A three-helix minibinder against an OmpH family protein: a review of its interface

The target is an OmpH family outer membrane protein from an Ignavibacteria bacterium, and the sequence shown may be only one domain of it. Relatives in this family, such as Skp, are known as periplasmic chaperones for outer membrane proteins.

Target sequence: MKTVKIILSLFFFVSTMMWAQQPQVKIGVVDSEIILSQLPDYKKAQDQLNEIVKKWQNELDSLSMQYQERLDNYRKQESLMSEDVKLKEQQEIMKLEQEIYNFRQRKFGQQGEFSQKQDELLTPIKQNIIKAIEKVAKEEKVTLVLDKAGDVVVLYSDPSYDLTFKVLDQLRRGKVK

The site lies mostly on target helices. Its greasy patches include Leu36, Leu49, Val53, Leu60, Phe108, Phe114, Leu122 and Ile129. Around them sit polar and charged residues: Glu33, Gln46, Gln57, Asp61, Gln118, Asp119 and Lys126. A loop carrying Gly150 and Asp151 lies at one edge.

The binder is a 63-residue minibinder. In the starting design, helix 3 supplies most of the contacts, helix 2 covers Val53, Gln57 and Phe108, and Arg12 on helix 1 reaches target Asp151.

Starting design: QRRSRRLFREFRRRMREAEANGESPGEAFFAFRREVMRNGGSEEDVRQLLFFQLHYFLFYSPR

Predicted structure:
Amino acid sequence: MKTVKIILSLFFFVSTMMWAQQPQVKIGVVDSEIILSQLPDYKKAQDQLNEIVKKWQNELDSLSMQYQERLDNYRKQESLMSEDVKLKEQQEIMKLEQEIYNFRQRKFGQQGEFSQKQDELLTPIKQNIIKAIEKVAKEEKVTLVLDKAGDVVVLYSDPSYDLTFKVLDQLRRGKVK
Amino acid sequence: QRRSRRLFREFRRRMREAEANGESPGEAFFAFRREVMRNGGSEEDVRQLLFFQLHYFLFYSPR
Repeated sequence: MKTVKIILSLFFFVSTMMWAQQPQVKIGVVDSEIILSQLPDYKKAQDQLNEIVKKWQNELDSLSMQYQERLDNYRKQESLMSEDVKLKEQQEIMKLEQEIYNFRQRKFGQQGEFSQKQDELLTPIKQNIIKAIEKVAKEEKVTLVLDKAGDVVVLYSDPSYDLTFKVLDQLRRGKVK
Repeated sequence: QRRSRRLFREFRRRMREAEANGESPGEAFFAFRREVMRNGGSEEDVRQLLFFQLHYFLFYSPR
């Protein structure tokens, strides 16, 4: 009788401890748009890329205007041109068309200058943000962090699990290091 | 804010379309930027597009 009561008590104690030790899933949220808007390094990267893209747009627009002007002139004056002049104008128009295509590919194509510059400027920023989120999540005992600024629809989140400003604080301290 | 959210959704749609068609992300971004300008977009609108492009690259690019 005593041995059975002791075994049943231990089983009940272990069972209740197992239920009490069930892990809770804590879900945190961040607003990555707010985080990025407050990072000087991100603003600097954005400003650099904006200036580069504006420069390339102006260069492409200049080439495109030259192409259209030659094409329009050729169409208007073709009947008055000798065969040698026609051939030369057609070659210049084709050359401009090829220059436009090559410019777009070099700047904006796969592994073009835009992609390379974007990767160069943003990779260290991404690494720092992910590390800061991980550190804050561990401190707050959060197991999953969602981004409110993304495609995920968040209808409600507990404000005490909004980690945005804690992540910003972590990023600012890490920068001093 | 409502215009920024609409612009963001249109940008994300354009980028998903580009991925499905094998278009480079850079060309898709640049083409959409020019389209926004052609449709009367401001300098602020195109700066916001670049913000979305970089934000997309950081967190939402599948590659």

Structures and outcomes alike are computed, not measured, so whether any of these designs really binds is unknown. Each candidate below is compared with the running best, which at first is the starting design.

The first candidate carries Leu50Glu and Phe52Met, both on helix 3. Leu50 packs against target Gln46, Leu49, Asn50 and Phe114, while Phe52 only grazes Glu33. Predicted affinity decreases sharply, and the starting design stays the running best. The modelled complex is too uncertain for new contacts to be read. A likely reason is that a negative charge at 50 suits the greasy Leu49 and Phe114 badly, though the two swaps are not separated.

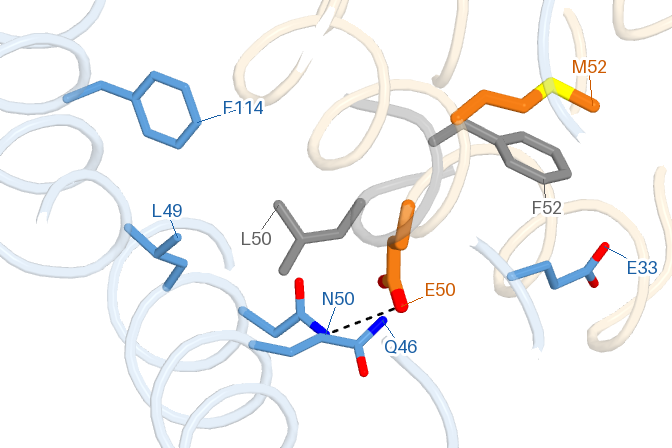
Leu50Glu and Phe52Met near target Glu33, Gln46, Leu49, Asn50 and Phe114, with old side chains in gray, new ones in orange and target residues in blue. The close-ups each come from a single predicted structure, whose polar contacts are dashed; a bond that most other predictions lack is treated as absent in the text.

The next candidate pairs Arg33Val on helix 2 with Gln53Asn on helix 3. Arg33 packs on target Val53 and hydrogen-bonds to Gln57; Gln53 packs on Phe114 and hydrogen-bonds to Gln118. This pair is predicted to bind more weakly, so it is set aside. Val33 has only a light touch on Gln57, and Asn53 keeps the Gln118 bond but loses Phe114. Asparagine is shorter than glutamine, which may explain that lost packing; which swap costs more is unresolved.

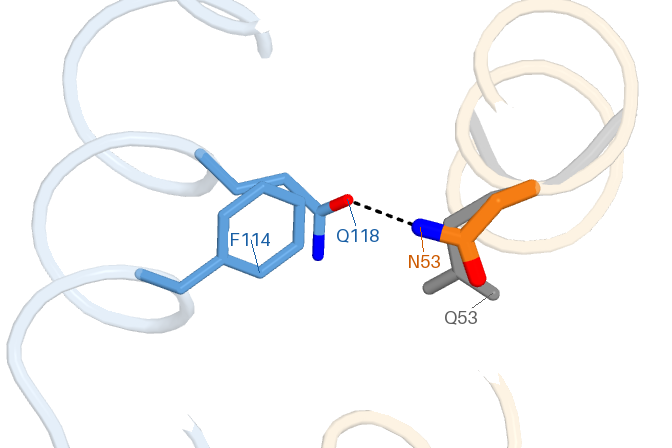
Gln53Asn beside target Phe114 and Gln118.

Phe51Tyr and Leu58Phe come together on helix 3. Phe51 packs on target Glu33, Leu36, Tyr42 and Gln46, and its backbone hydrogen-bonds to Tyr42. Leu58 packs on Leu36, Tyr42, Leu122 and Lys126. The model expects worse binding, and the running best is unchanged. Tyr51 is left with faint contact to Glu33 and Gln46, while Phe58 gives up Tyr42 and Leu122 for Ile125 and Ile129. The larger ring at 58 may fit less well, but the added hydroxyl at 51 could equally be to blame.

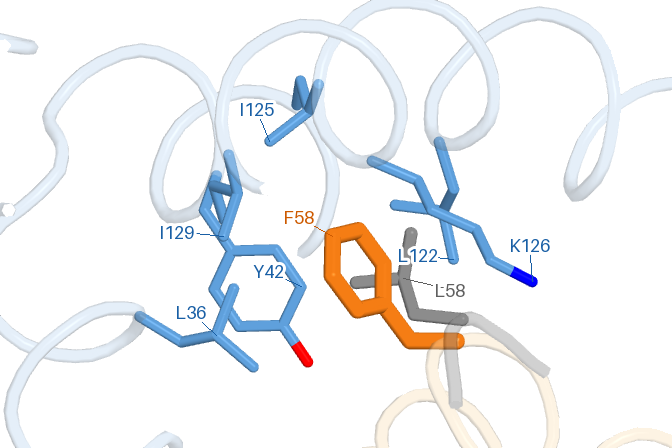
Leu58Phe among target Leu36, Tyr42, Leu122, Ile125, Lys126 and Ile129.

Another candidate joins Glu27Leu, at the start of helix 2, with Leu58Met on helix 3. Glu27 hydrogen-bonds to target Gln105, packs on Phe108 and shares a backbone-to-backbone bond with it; Leu58 has the contacts just described. Predicted affinity increases, and both swaps are carried forward. Leu27 now packs on Arg104, Phe108 and Gly109 and keeps the backbone bond, while Met58 retains its neighbors and adds Ile125. More nonpolar surface against a partly greasy site probably helps, but the gain cannot be divided between the two.

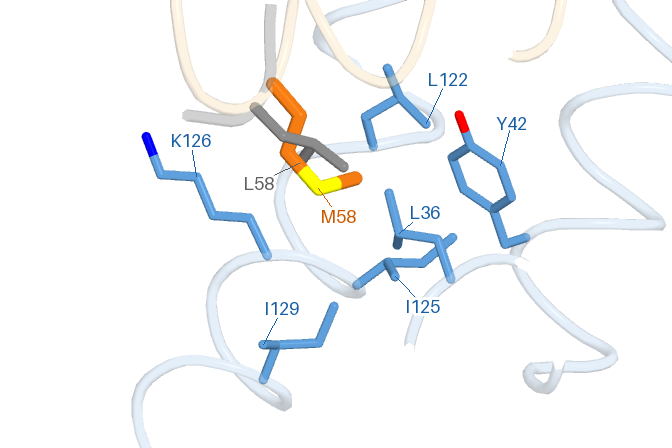
Leu58Met among target Leu36, Tyr42, Leu122, Ile125, Lys126 and Ile129.

On this new background, Arg12Glu on helix 1 is combined with Gly26Arg on helix 2. Arg12 forms a salt bridge with target Asp151, and Gly26 lightly touches Phe108 and Phe114. Binding is predicted to be worse, and neither swap is kept. Glu12 has no lasting contact, as expected for a negative residue facing a negative one. Arg26 does gain packing on Gln110 and Ser115 and a bond to Gln118, yet binder Ser24 loses its contacts with Phe108, Gly109 and Gln110.

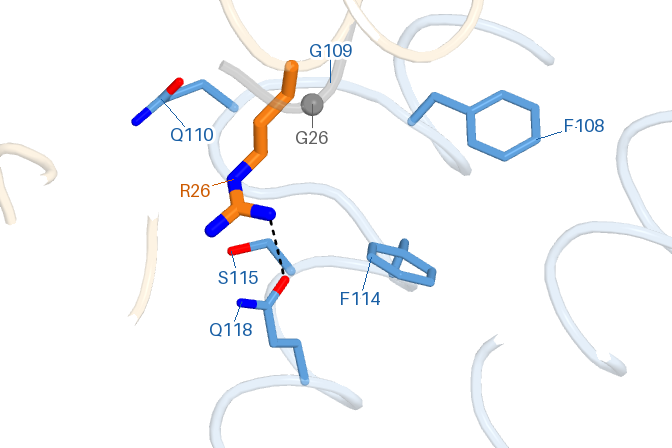
Gly26Arg near target Phe108, Gly109, Gln110, Phe114, Ser115 and Gln118.

Met58Ile is a single swap on helix 3, where Met58 packs on target Leu36, Tyr42, Leu122, Ile125 and Lys126. Predicted affinity barely moves, and Met58 stays in the running best. Ile58 keeps all of those neighbors except Ile125, and small gains and losses at binder residues 51, 55, 57 and 59 accompany the change. Both side chains are nonpolar and of similar size, which probably accounts for the near tie.

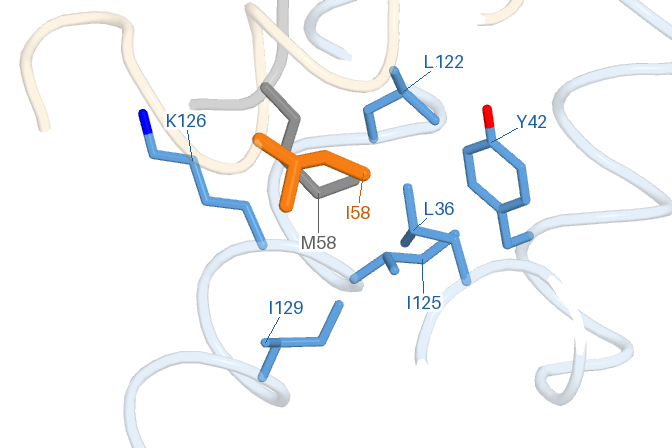
Met58Ile among target Leu36, Tyr42, Leu122, Ile125, Lys126 and Ile129.

Arg33Asn tests helix 2 alone. Arg33 packs on target Val53 and hydrogen-bonds to Gln57. The candidate is predicted to bind about as well as the running best, which keeps its arginine. Asn33 just brushes Gln57, and binder Phe30 loses Val53, while binder Arg47 picks up a salt bridge with target Asp47. That new charge pair may offset what is lost; in any case, the arginine's own contacts do not look essential.

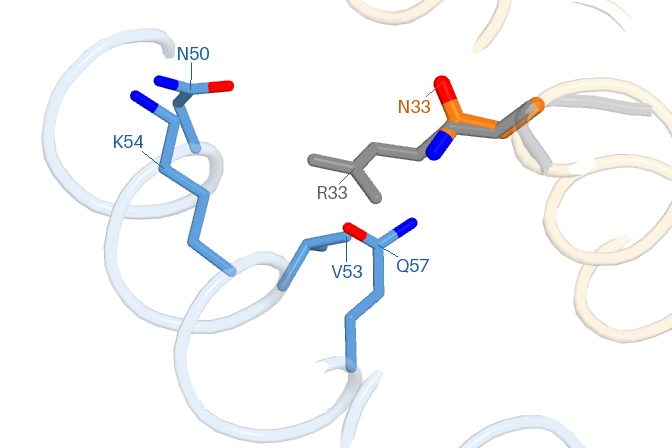
Arg33Asn near target Asn50, Val53, Lys54 and Gln57.

Leu50Met returns to the middle of the interface on helix 3, where Leu50 packs on target Gln46, Leu49, Asn50 and Phe114. This candidate is predicted to bind more tightly and becomes the running best. Met50 holds every one of those contacts and adds Val53, while binder Leu54 gains Ala45. Methionine's longer, flexible and still nonpolar side chain likely lets it cover more of this patch. Because the swap stands alone, the predicted gain belongs to it.

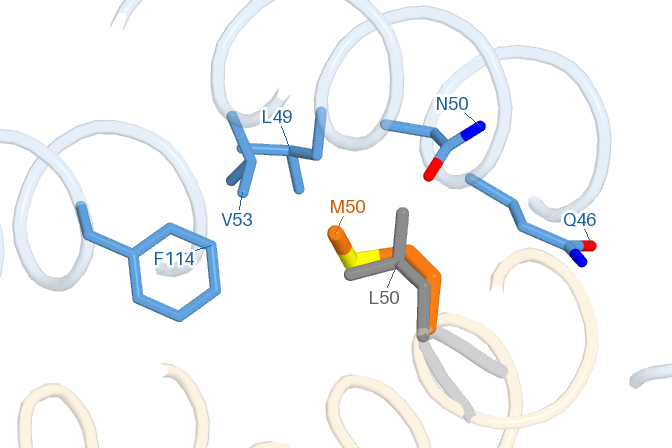
Leu50Met against target Gln46, Leu49, Asn50, Val53 and Phe114.

Glu43Phe and Leu54Tyr are both on helix 3. Glu43 only skims target Lys54, whereas Leu54 packs on Tyr42, Ala45, Gln46, Leu49, Gln118 and Leu122. Predicted affinity decreases, and Met50 remains the latest change carried. Phe43 finds no stable partner. Tyr54 loses Ala45 but gains Phe114 and a hydrogen bond to Asn50, so its own contacts do not explain the result. The bulkier ring may disturb its surroundings: binder Phe29 loses both Val53 and Phe114.

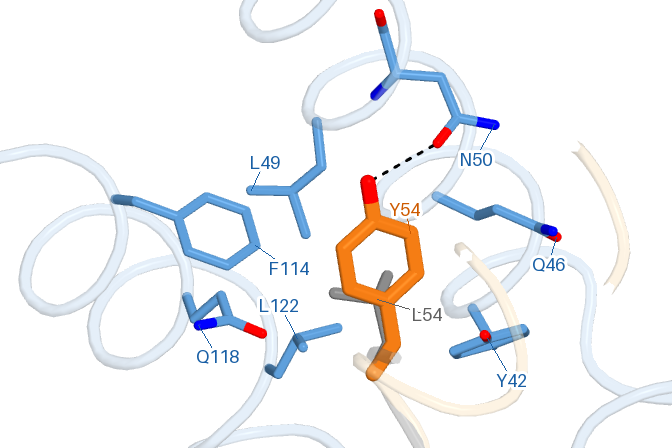
Leu54Tyr near target Tyr42, Gln46, Leu49, Asn50, Phe114, Gln118 and Leu122.

Met50Gln keeps a side chain of similar length but makes it polar. Met50 packs on target Gln46, Leu49, Asn50, Val53 and Phe114. The model expects far weaker binding, and methionine stays. Gln50 still reaches Gln46, Leu49 and Asn50, but Val53 and Phe114 are gone. With length nearly matched, the cost of burying a polar amide beside nonpolar residues is the likely cause.

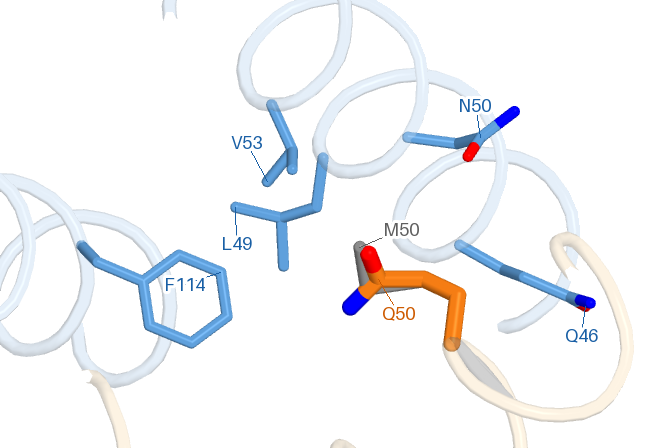
Met50Gln against target Gln46, Leu49, Asn50, Val53 and Phe114.

Met37Ile sits on helix 2, where Met37 has no lasting contact with the target. No real change in binding is predicted, so the running best stands. Ile37 makes slight contact with target Gln57 and nothing more. One nonpolar residue replaces another at the margin of the interface, which fits the flat result.

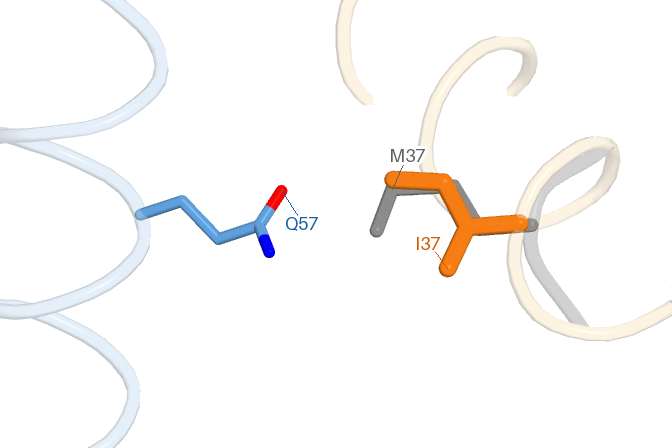
Met37Ile near target Gln57.

Arg16Lys is on helix 1, where Arg16 forms a salt bridge with target Asp151 in the running best. Predicted affinity is essentially level, and arginine is retained. Lys16 makes the same salt bridge. The shared positive charge is probably what counts here, more than the particular side chain.

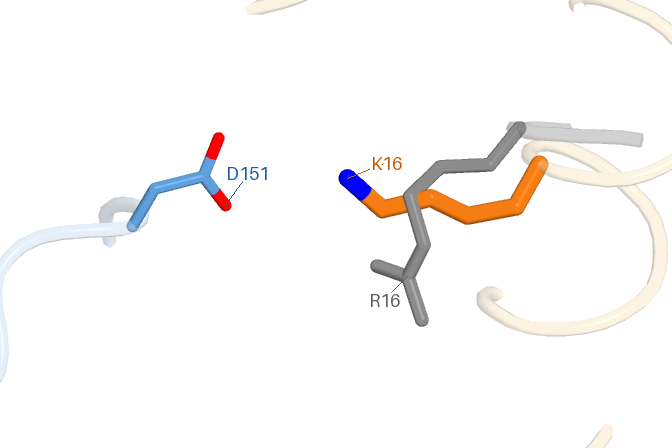
Arg16Lys facing target Asp151.

Phe30Pro on helix 2 is joined by Glu43Asp on helix 3. Phe30 packs on target Val53, Gln57, Leu60 and Phe108; Glu43 has only its faint contact with Lys54. The pair is predicted to bind worse and goes no further. Pro30 keeps Phe108 and its backbone hydrogen-bonds to Gln57, but Val53 and Leu60 are lost, and Asp43 touches nothing steadily. Proline is smaller, not aromatic and awkward within a helix, so it is the likelier culprit, though not proven by this pair.

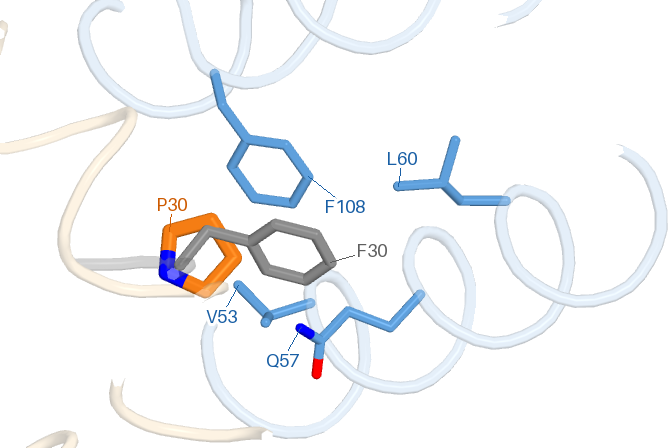
Phe30Pro near target Val53, Gln57, Leu60 and Phe108.

Phe29Ile changes the neighboring helix 2 position by itself. Phe29 packs on target Val53 and Phe114. This candidate is predicted to bind more weakly, and phenylalanine stays. Ile29 has no firm contact with the target, and binder Met50 also loses Val53. The smaller, nonaromatic side chain probably cannot fill the space the ring occupied.

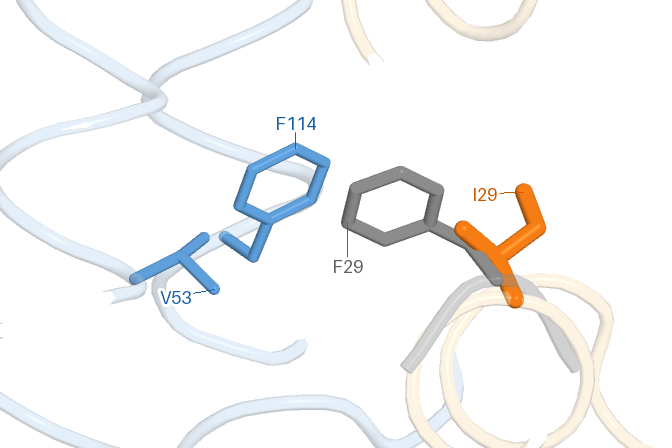
Phe29Ile near target Val53 and Phe114.

Phe57His is on helix 3, where Phe57 packs on target Gln118, Asp119 and Leu122. Predicted binding is about the same, and the swap is not adopted. His57 still packs on Gln118 and Leu122 and now hydrogen-bonds to Asp119. A polar ring beside a mixed polar and greasy patch plausibly trades one kind of contact for another at little cost.

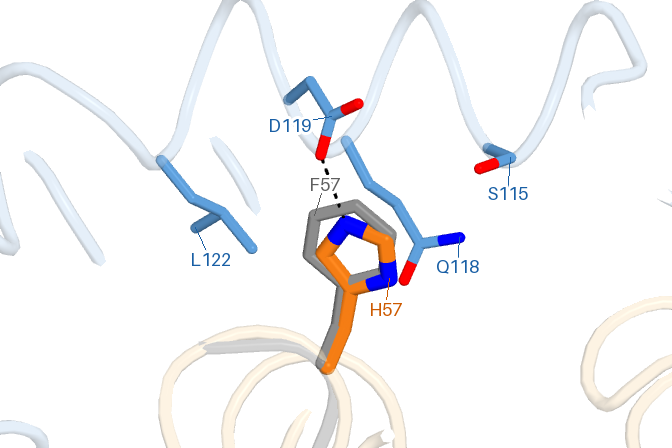
Phe57His near target Ser115, Gln118, Asp119 and Leu122.

Phe30Leu and Arg33Lys share helix 2. Phe30 has the four contacts already described, and Arg33 packs on target Val53 in the running best. Predicted affinity decreases, leaving the running best as it was. Leu30 keeps Gln57 and Phe108 but loses Val53 and Leu60; Lys33 swaps its Val53 packing for a hydrogen bond to Gln57. Leucine's smaller side chain may leave part of the patch uncovered, although the paired lysine clouds the point.

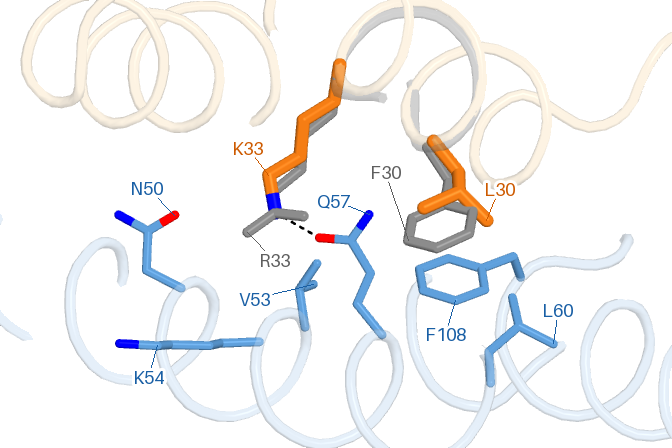
Phe30Leu and Arg33Lys near target Asn50, Val53, Lys54, Gln57, Leu60 and Phe108.

Arg47Tyr and Phe51His are combined on helix 3. The backbone of Arg47 hydrogen-bonds to target Gln46, and Phe51 packs on Glu33, Leu36, Ser37, Tyr42 and Gln46. The result is a near tie in predicted affinity, and the running best is kept. Tyr47 adds packing on Gln46, Asp47 and Asn50 and a hydrogen bond to Asp47; His51 loses Leu36 but hydrogen-bonds to Glu33 and Tyr42. New polar contacts may make up for lost greasy ones, though each swap's share is unknown.

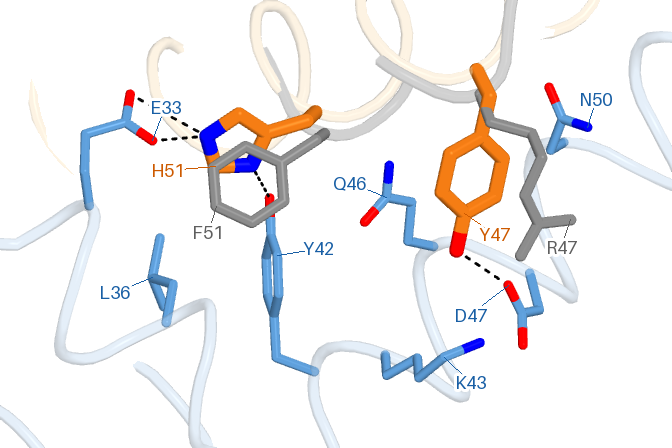
Arg47Tyr and Phe51His near target Glu33, Leu36, Tyr42, Lys43, Gln46, Asp47 and Asn50.

Phe29Tyr on helix 2 and Phe57Ile on helix 3 come as a pair. Phe29 packs on target Val53 and Phe114, and Phe57 on Gln118, Asp119 and Leu122. Binding is predicted to be nearly unchanged, and neither swap is adopted. Tyr29 keeps both of its partners, while Ile57 holds only Leu122. Retaining an aromatic ring at 29 probably preserves that contact, and the loss at 57 seems to cost little.

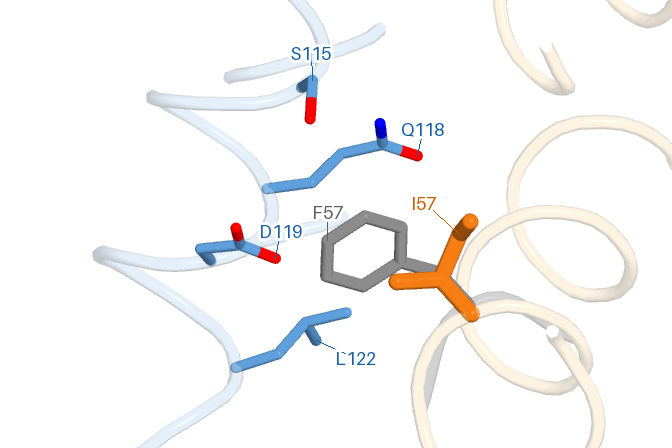
Phe57Ile near target Ser115, Gln118, Asp119 and Leu122.

The overall best is therefore the starting design with Glu27Leu, Leu50Met and Leu58Met, and it is predicted to bind far better than the start.

Final design: QRRSRRLFREFRRRMREAEANGESPGLAFFAFRREVMRNGGSEEDVRQLMFFQLHYFMFYSPR

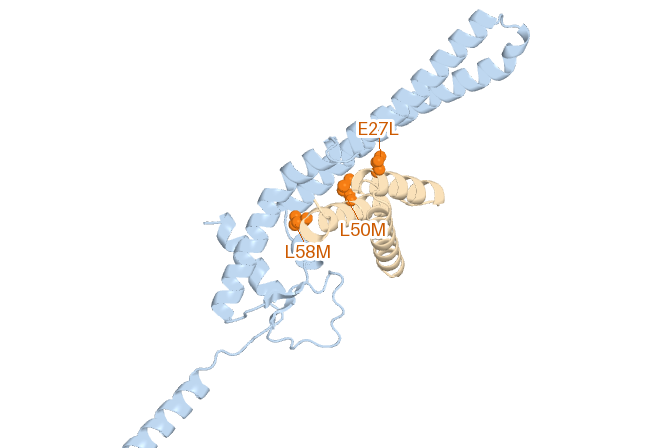
The whole final complex, with the target in pale blue, the binder in pale orange and the side chains that differ from the start as orange spheres.

What the predictions favor is a nonpolar core with charges placed around it. Position 50 matters most clearly: it wants a long, nonpolar side chain against target Leu49, Val53 and Phe114. Methionine is favored over leucine, and glutamine is sharply disfavored; glutamate also fares very badly, though alongside another swap. Position 29 wants an aromatic ring, since isoleucine alone weakens predicted binding and tyrosine is tolerated in a pair. Phenylalanine looks best at 30, where leucine and proline both do worse, each with a partner swap.

Position 58 accepts methionine or isoleucine beside Leu36 and Leu122, while phenylalanine there remains suspect. Leucine is the safer choice at 54, and at 27 it comes with a gain it shares with Leu58Met. Gln53 is worth keeping for Phe114 and Gln118, though the evidence is again from a pair. Positions 33, 37 and 57 are more forgiving, and 51 may accept histidine.

Near target Asp151, a positive side chain suits position 16, as arginine or lysine, and probably 12. Above all, avoid polar or negatively charged groups at 50, and be wary of shrinking the rings at 29 and 30.